A lone leucine, flanked by an aspartate and a glutamate, sits in a highly charged loop of the target, a Nocardia protein annotated as "polyketide cyclase / dehydrase and lipid transport". The binder is an antibody Fv. All structures and binding effects described here are computed predictions, and none has been measured.

Target sequence: MRVRAFKRVALPIDVVWAALADHEGMSDWSPGVTVTLERDGDLERNGVGAVRCVRGPGIVLREEVTGYERDRWLAYRLVSGLPLRGYRGEVFLSRCDEETAITWTLMCENRSALVRFGLGLYANIFINALVRTARRGTLVRK

Starting Fv: VH: EVQLVESGGGLVQPGGSLRLSCAASGFTFRSYAMVWVRQAPGKGLEWVAFITSDEDEKYYADTMKGRFTISRDNSKNTLYLQMNSLRAEDTAVYYCTRLYQSLYGRPVWGQGTLVTVSS VL: DIQMTQSPSSLSASVGDRVTITCSASSSIRYAYWYQQKPGKSPKPWIYRTSNLESGVPSRFSGSGSGTDFTLTISSLQPEDFATYYCQHIKRGSITFGQGTKVEIK

A model of the two together, with the target as the first chain:
Amino acid sequence: MRVRAFKRVALPIDVVWAALADHEGMSDWSPGVTVTLERDGDLERNGVGAVRCVRGPGIVLREEVTGYERDRWLAYRLVSGLPLRGYRGEVFLSRCDEETAITWTLMCENRSALVRFGLGLYANIFINALVRTARRGTLVRK
Amino acid sequence: EVQLVESGGGLVQPGGSLRLSCAASGFTFRSYAMVWVRQAPGKGLEWVAFITSDEDEKYYADTMKGRFTISRDNSKNTLYLQMNSLRAEDTAVYYCTRLYQSLYGRPVWGQGTLVTVSS
Amino acid sequence: DIQMTQSPSSLSASVGDRVTITCSASSSIRYAYWYQQKPGKSPKPWIYRTSNLESGVPSRFSGSGSGTDFTLTISSLQPEDFATYYCQHIKRGSITFGQGTKVEIK
């Protein structure tokens, strides 16, 4: 199955990417969530092969980066921590005039309508957190 | 069409310097880490240098460290290798390559440029 | 640095033969990458992340392995498969190739 969240924001694409690709900086997305790199990427530290450990209330999960194209595309897959088969995520960024279009897609092999609804909620939570974090980065730069 | 085209090879005396260029086209160059690999005549492949997409990190094989400098100009879609203090054992075909960085993107290699170091 | 040692350095085989090339790493690695190179040509990416065939690679090729030992196998050798094959590992700060295995016609 596949669910998507979409958002168009008045932010430069490199500012959005800086927030998206900073795995350990995701610790600032929500109180009570800590993200650490368990393994560096093969070529770039946050790139393909990196494994991030996300710890939150009642949850510990590990994700491996499987796609990394600066200012364009981040992909990852679940290593452990959720009872989902083939769970993976993708985030695409594109320039639209002075704005950035963000598409966050979550996928898995499960077919439950409950799982679909839950993934839809998570996709929206993640994309909104990304935008908030990217906006804070813009304010710091000013 | 994704292409990498190396240039700047040639004949140079030991102790000399040479700058190689790699012109990239058909993809968003600034999004990718880039690599130099060389191959001496009749020999195997040897990694030379690597640079991240944002230029923050540069890595070199031990035998090139201090003599070679990798750089890039993302505005010109060009990768560079500055080679100084050249030795006869640096004689090789030098390849520019975009290594594997996504399940959907193909790795790309240039045709190579020959560097000959002889007295 | 991790060293990659290929075996054999060369082999002679006939069309239709099963060919196995091995690559041993000096310490554990996550993935091996394989390249095919013909004389006068650039290396062609062949197998990525140990077992995944690049686009256009015939299904008679396969890759396997884990830890320190990795293999490339050709189930039934064809005339176009005579080439040199290289294994590679990638780690941030270090990229290493095997010395190559030349596959020749018998």
């Amino acid at each position: 199955m596949r669910v998507r969240a979409f958002k168009r924001v008045a932010l430069p694409i490199d500012v959005v990417w800086a927030a998206l690709a900073d795995h350990e900086g995701m610790s600032d997305w929500s109180p009570g969530v800590t993200v650490t790199l368990e393994r560096d990427g093969d070529l770039e530290r946050n790139g393909v092969g990196a494994v991030r450990c996300v710890r939150g209330p009642g949850i510990v999960l590990r994700e491996e980066v499987t796609g990394y194209e600066r200012d364009r595309w981040l992909a990852y897959r679940l290593v452990s921590g959720l009872p989902l088969r083939g769970y993976r995520g993708e985030v695409f960024l594109s320039r639209c005039d002075e704005e950035t279009a963000i598409t966050w897609t979550l996928m898995c092999e499960n077919r439950s309508a409950l799982v679909r609804f839950g993934l839809g909620l998570y996709a929206n939570i993640f994309i909104n957190a990304l935008v908030r974090t990217a906006r804070r980065g813009t304010l710091v730069r000013k | 069409e994704v292409q990498l085209v190396e240039s700047g090879g040639g004949l140079v005396q030991p102790g000399g310097s040479l700058r190689l260029s790699c012109a990239a086209s058909g993809f968003t160059f600034r999004s990718y880490a880039m690599v130099w690999v060389r191959q001496a005549p009749g020999k195997g492949l040897e990694w030379v240098a690597f640079i991240t997409s944002d230029e923050d990190e540069k890595y070199y094989a031990d035998t090139m460290k201090g003599r070679f400098t990798i750089s890039r100009d993302n505005s010109k879609n060009t990768l560079y290798l500055q080679m100084n203090s050249l030795r006869a054992e640096d004689t090789a075909v030098y390849y520019c390559t975009r290594l594997y960085q996504s399940l959907y993107g193909r790795p790309v290699w240039g045709q190579g440029t020959l560097v000959t170091v002889s007295s | 640095d991790i060293q990659m040692t290929q075996s054999p350095s060369s082999l002679s085989a006939s069309v239709g033969d099963r060919v196995t090339i091995t690559c041993s790493a000096s310490s554990s690695i996550r993935y091996a990458y394989w390249y095919q190179q013909k004389p006068g040509k650039s290396p062609k990416p062949w197998i990525y992340r140990t077992s995944n065939l690049e686009s256009g690679v015939p299904s008679r090729f396969s890759g396997s392995g884990s830890g320190t030992d990795f293999t490339l196998t050709i189930s039934s050798l064809q005339p176009e498969d005579f080439a040199t094959y290289y294994c590679q590992h990638i780690k941030r700060g270090s990229i290493t190739f095997g010395q190559g295995t030349k596959v020749e016609i018998k």

Numbering is sequential along each chain. Binder residues are labelled VH or VL, and unlabelled residues belong to the target. The site comprises the loop from D40 to R45, which holds that leucine, L43, and the neighbouring stretch from E64 to W73. Each variant is compared with the parent sequence, the best design at that point.

## Variant 1: VL R92

For this binder, VL R92->M is predicted to hinder binding severely. In CDR-L3, the arginine forms a salt bridge with D40, makes a backbone hydrogen bond with D42 and lies against L43, E44 and R45. With methionine, the complex cannot be modelled reliably. Methionine is long but uncharged, which suggests that the pairing with D40 outweighs any repulsion from R45. The parent sequence stands.

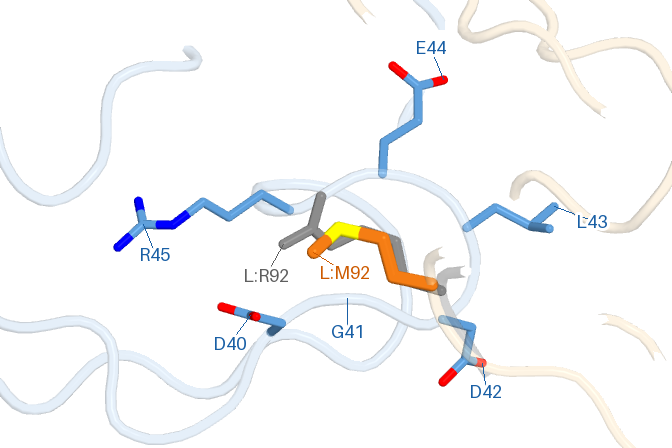
VL R92->M beside target residues D40 to R45, with the old side chain in gray, the new one in orange and the target in blue. Dashes in these pictures mark polar contacts in a single prediction; the text goes by what most predictions agree on, which may be fewer bonds.

## Variant 2: VH D54

Binding is evaluated for VH D54->V, which sharply hurts predicted binding. The CDR-H2 aspartate rests against R70, close to the like charge of E44. Valine removes that charge, yet the model finds no dependable binding arrangement. A purely hydrophobic group may be poorly suited to a place between charged side chains. The mutation is discarded.

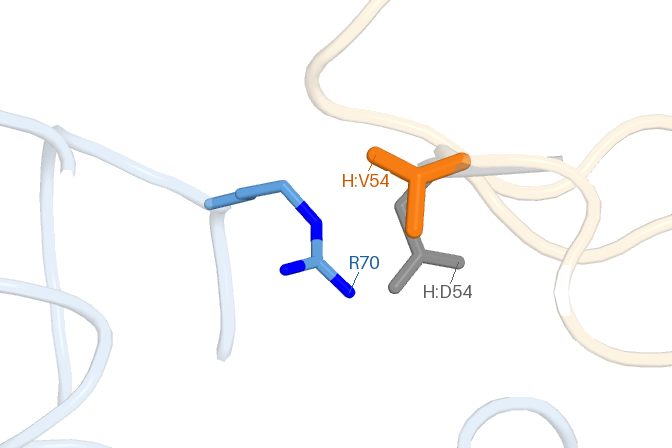
VH D54->V shown with target R70.

## Variant 3: VH S31

With VH S31->D, the binder is expected to hold the target less firmly. The CDR-H1 serine touches E69 and R70 and hydrogen bonds to the R70 backbone. Aspartate still touches R70 but loses the hydrogen bonds, and contacts of VH T52, S53 and S102 also disappear. Repulsion from E69 plausibly displaces the loop, and the serine is retained.

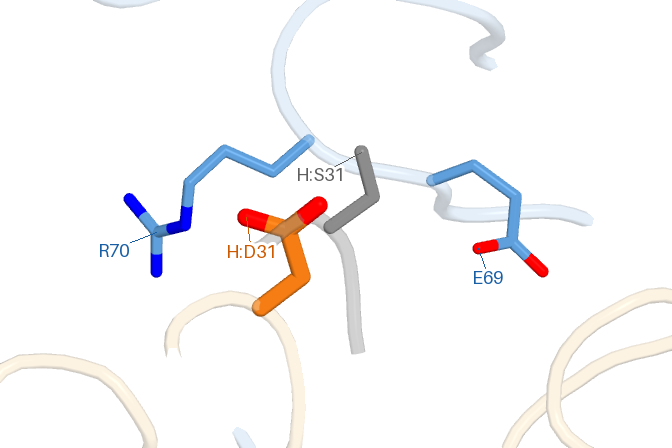
VH S31->D shown with target E69 and R70.

## Variant 4: VH L99

For this binder, VH L99->P helps predicted binding. The CDR-H3 leucine only grazes L43, whereas proline sits against it. Further along the loop, VH L103 gains a backbone hydrogen bond and close contact with T66, while VH Q101 leaves L43 and VH S102 loses its hydrogen bond to E69. Proline restricts the backbone and may favor a loop shape that fits the strand edge. This variant becomes the parent sequence.

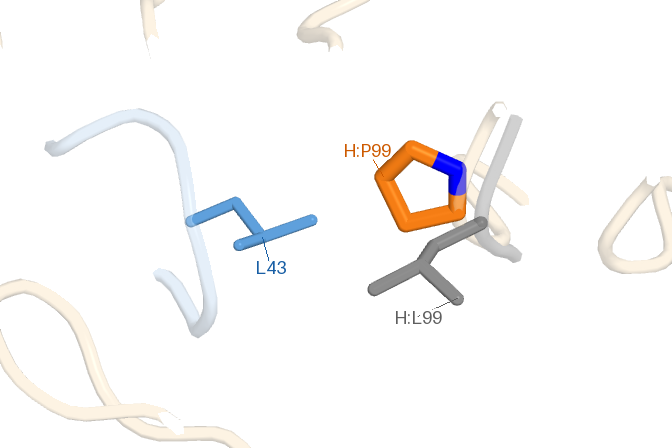
VH L99->P shown with target L43.

## Variant 5: VH P99 and VL R30

Binding is evaluated for VH P99->S with VL R30->Y, which together neither help nor hurt appreciably in the prediction. Serine gives up most of the contact with L43. In CDR-L1, tyrosine still lies against R39, shedding the arginine's like-charge encounter with it but also the salt bridges to D42 and E64. These effects may offset one another, although the pair cannot separate them. Neither mutation is kept.

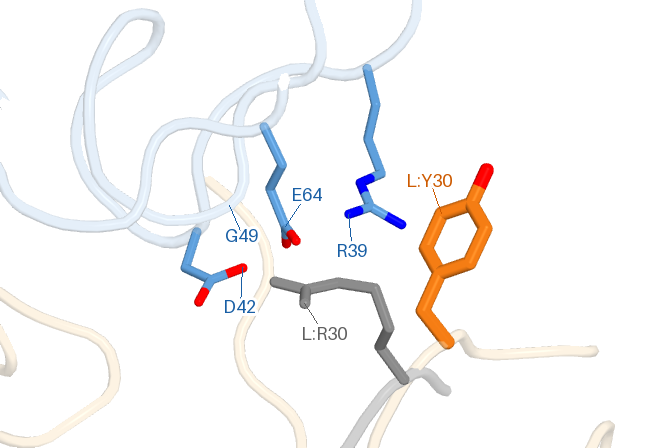
VL R30->Y shown with target R39, D42, G49 and E64.

## Variant 6: VH Y104 and VL R92

With VH Y104->V and VL R92->K, the modelled binder holds the target far less firmly. The CDR-H3 tyrosine has no consistent target contact in the parent sequence, whereas the arginine engages the L43 loop extensively. The double mutant cannot be placed on the target with confidence. Lysine keeps the charge but lacks the flat guanidinium group, which may matter at D40, though the valine could also disturb CDR-H3. Both are discarded.

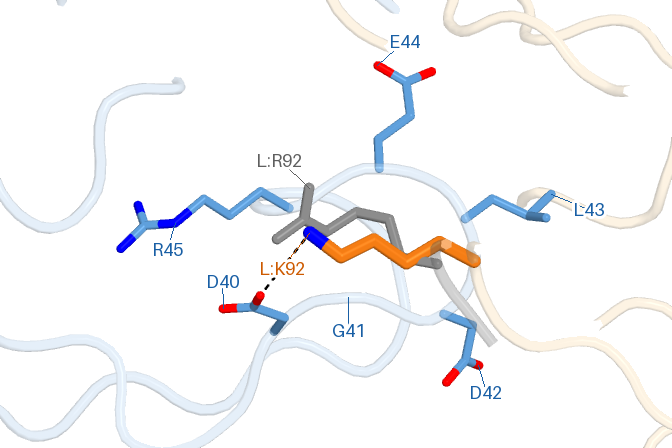
VL R92->K shown with target residues D40 to R45.

## Variant 7: VH L103 and VL R92

For this binder, VH L103->Y with VL R92->S hinders predicted binding. Tyrosine preserves the backbone bond to T66, reaches V48, E64 and R77, and hydrogen bonds to E64. Serine keeps only the backbone bond to D42, and VL R30 loses its salt bridge to that residue. Losses along the acidic loop probably exceed whatever the tyrosine adds, so the parent sequence is unchanged.

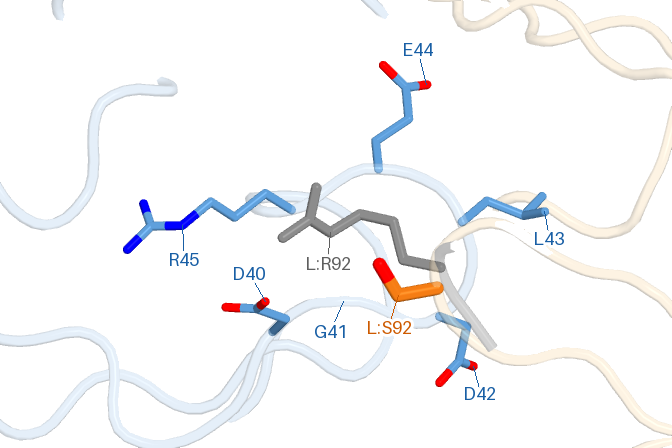
VL R92->S shown with target residues D40 to R45.

## Variant 8: VH Q101

Binding is evaluated for VH Q101->N, which helps in the model. Both CDR-H3 residues make a backbone hydrogen bond with Y68, but asparagine also contacts and hydrogen bonds to E69. VH Y32 loses some contact with that glutamate. Being one methylene shorter apparently puts the amide where it can donate to the carboxylate. The mutation joins VH P99 in the parent sequence.

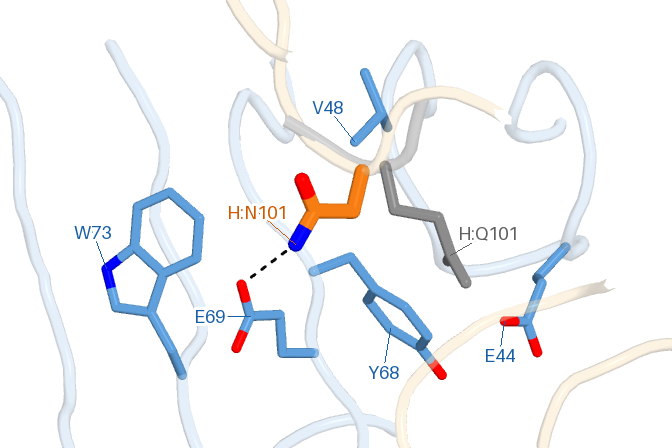
VH Q101->N shown with target E44, V48, Y68, E69 and W73.

## Variant 9: VH T52 and VH D54

With VH T52->G and VH D54->S, the binder is predicted to hold the target more firmly. Threonine contacts E44, and aspartate contacts R70 while placing a negative charge near E44. Their smaller replacements only brush these residues. VH E57 now meets E44, despite their like charges, and hydrogen bonds to the R45 backbone. Less bulk and charge may let CDR-H2 settle around E44, but neither mutation can be credited alone. Both are carried forward.

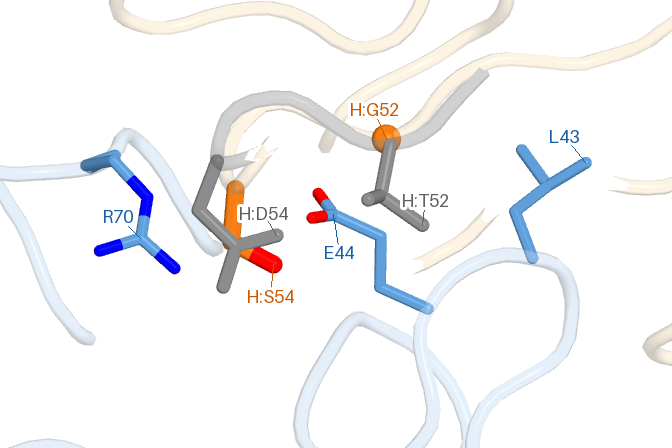
VH T52->G and VH D54->S shown with target L43, E44 and R70.

## Variant 10: VH E57 and VL R92

For this binder, VH E57->Y with VL R92->Y greatly hinders computed binding. VH Y57 makes no lasting contact, forfeiting the bond to the R45 backbone. VL Y92 stays against D40, E44 and R45 and bonded to the D42 backbone, but loses the D40 salt bridge and the L43 contact. The VH Y32 hydrogen bond to E69 also goes. The result fits a need for the arginine, although either mutation may contribute, and neither is kept.

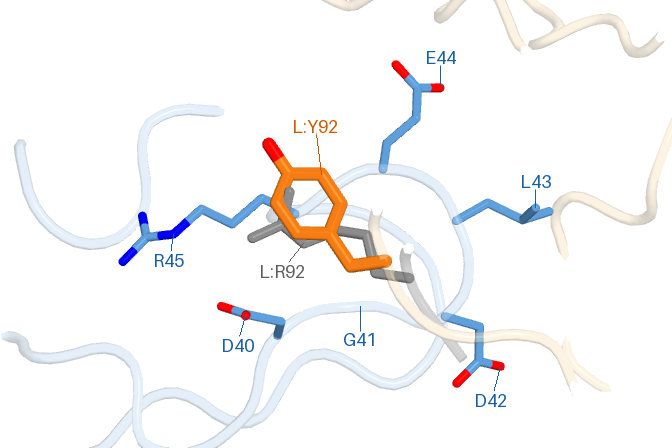
VL R92->Y shown with target residues D40 to R45.

## Variant 11: VH R30

Binding is evaluated for VH R30->N, which leaves predicted binding about the same. The CDR-H1 arginine forms a salt bridge with D71 but also lies near R95. Asparagine has neither interaction and only skims R70 and D71. Attraction and repulsion may roughly cancel here. The parent sequence keeps its arginine.

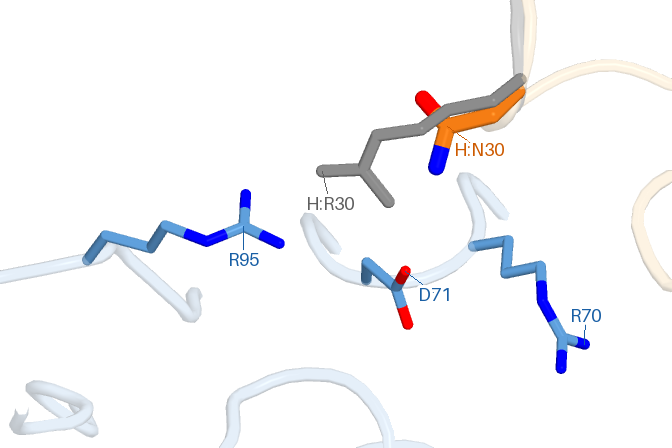
VH R30->N shown with target R70, D71 and R95.

## Variant 12: VH N101 and VH L103

With VH N101->D and VH L103->W, the binder is expected to hold the target much less firmly. Aspartate loses the hydrogen bonds to Y68 and E69 and sets a negative charge beside the glutamate. Tryptophan keeps the T66 interactions and extends to R77, while VH Y100 loses contact with D42 and V48. Charge repulsion is a likely cause, but the bulky ring may also shift CDR-H3. The pair is discarded.

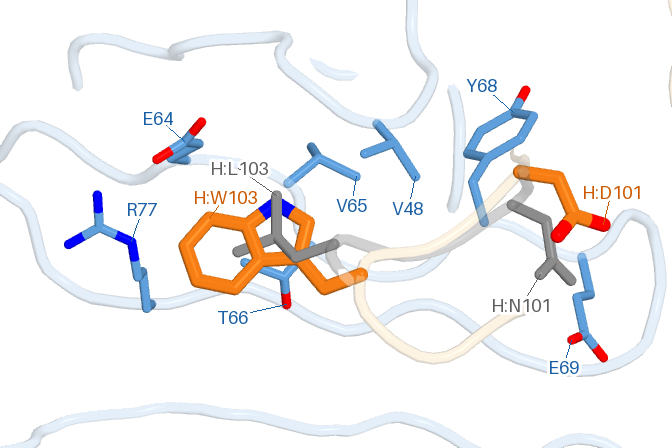
VH N101->D and VH L103->W shown with target V48, E64, V65, T66, Y68, E69 and R77.

## Variant 13: VH L103

For this binder, VH L103->P strongly hinders predicted binding. Leucine lies against T66 and pairs with its backbone, whereas proline, which has no backbone NH to donate, touches W73 instead. The loop rearranges: VH Y100 leaves D42, and VH S102 replaces VH N101 in bonding to E69. The backbone pairing with T66 thus appears to help position CDR-H3, and the leucine stays.

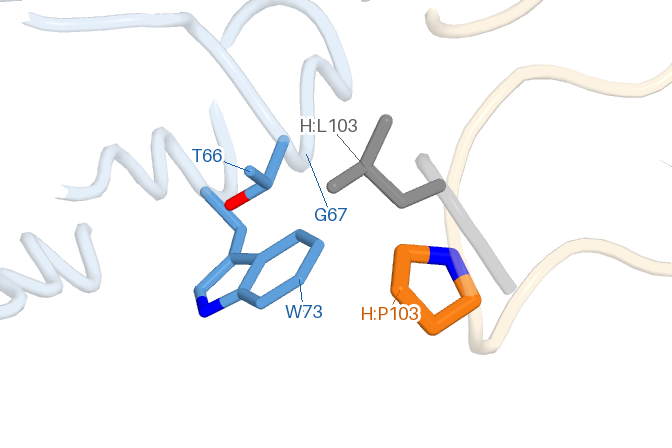
VH L103->P shown with target T66, G67 and W73, with the old binder laid onto the new pose.

## Variant 14: VH G52

Binding is evaluated for VH G52->D, which hurts in the prediction. Glycine scarcely reaches E44, while aspartate presses a like charge against it and VH E57 loses its contact there. Both added bulk and repulsion may be responsible. The glycine is retained.

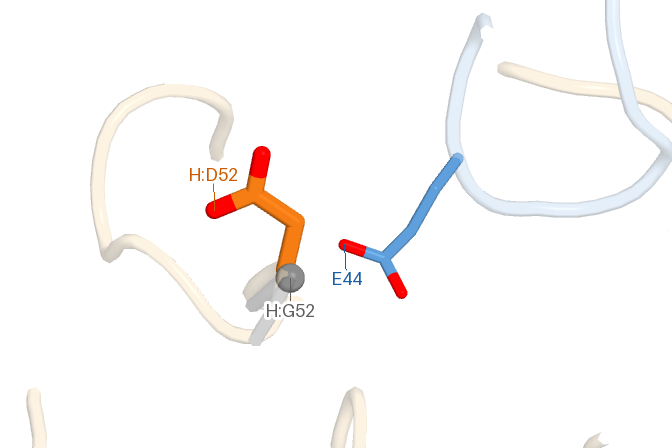
VH G52->D shown with target E44.

## Variant 15: VH S54

With VH S54->T, the modelled binder holds the target about as firmly. Threonine contacts R70 more fully than serine, and VH S53 gains a backbone hydrogen bond to R70, but VH T28 loses contact with R72. Threonine resembles valine in shape, so polarity may explain its better tolerance, although valine is tested in a different parent sequence. The serine stays.

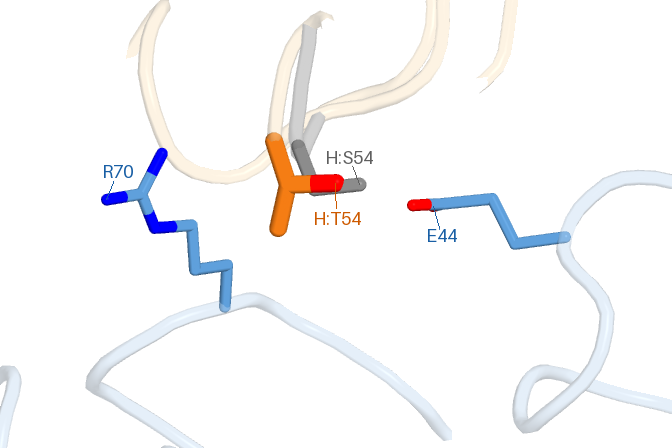
VH S54->T shown with target E44 and R70.

## Final design

The best design is variant 9, which carries VH T52->G, D54->S, L99->P and Q101->N with VL unchanged. Its predicted binding is far better than that of the starting Fv, and its interface is modelled with confidence.

Final Fv: VH: EVQLVESGGGLVQPGGSLRLSCAASGFTFRSYAMVWVRQAPGKGLEWVAFIGSSEDEKYYADTMKGRFTISRDNSKNTLYLQMNSLRAEDTAVYYCTRPYNSLYGRPVWGQGTLVTVSS VL: DIQMTQSPSSLSASVGDRVTITCSASSSIRYAYWYQQKPGKSPKPWIYRTSNLESGVPSRFSGSGSGTDFTLTISSLQPEDFATYYCQHIKRGSITFGQGTKVEIK

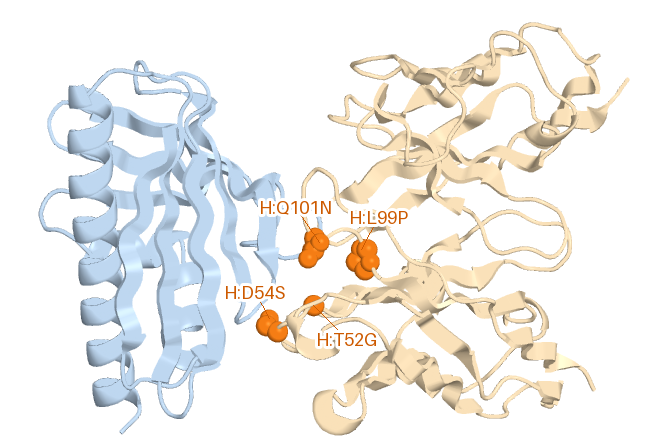
The final complex, with the target in pale blue, the binder in pale orange and side chains that differ from the start as orange spheres.

## What the target favors

At the acidic loop, the predictions favor arginine at VL 92, paired with D40. Every variant that replaces it fares worse, though only methionine is tested alone. L43 is met by the nonpolar surfaces of VH F50, P99, Y100 and VL I90, with proline preferred to leucine at VH 99.

Along the strand, the models favor backbone pairing of VH 103 with T66 and VH 101 with Y68, together with a short neutral amide at VH 101 for E69. They also favor small, uncharged residues around E44 and R70: serine at VH 31, and glycine at VH 52 combined with serine or threonine at VH 54. The salt bridge from VH R30 appears dispensable.

The predictions argue against proline at VH 103, valine at VH 54, and aspartate facing E44 or E69 at VH 31, VH 52 and probably VH 101. Large aromatics at VH 103 add contacts, but occur only in double mutants with weaker predicted binding.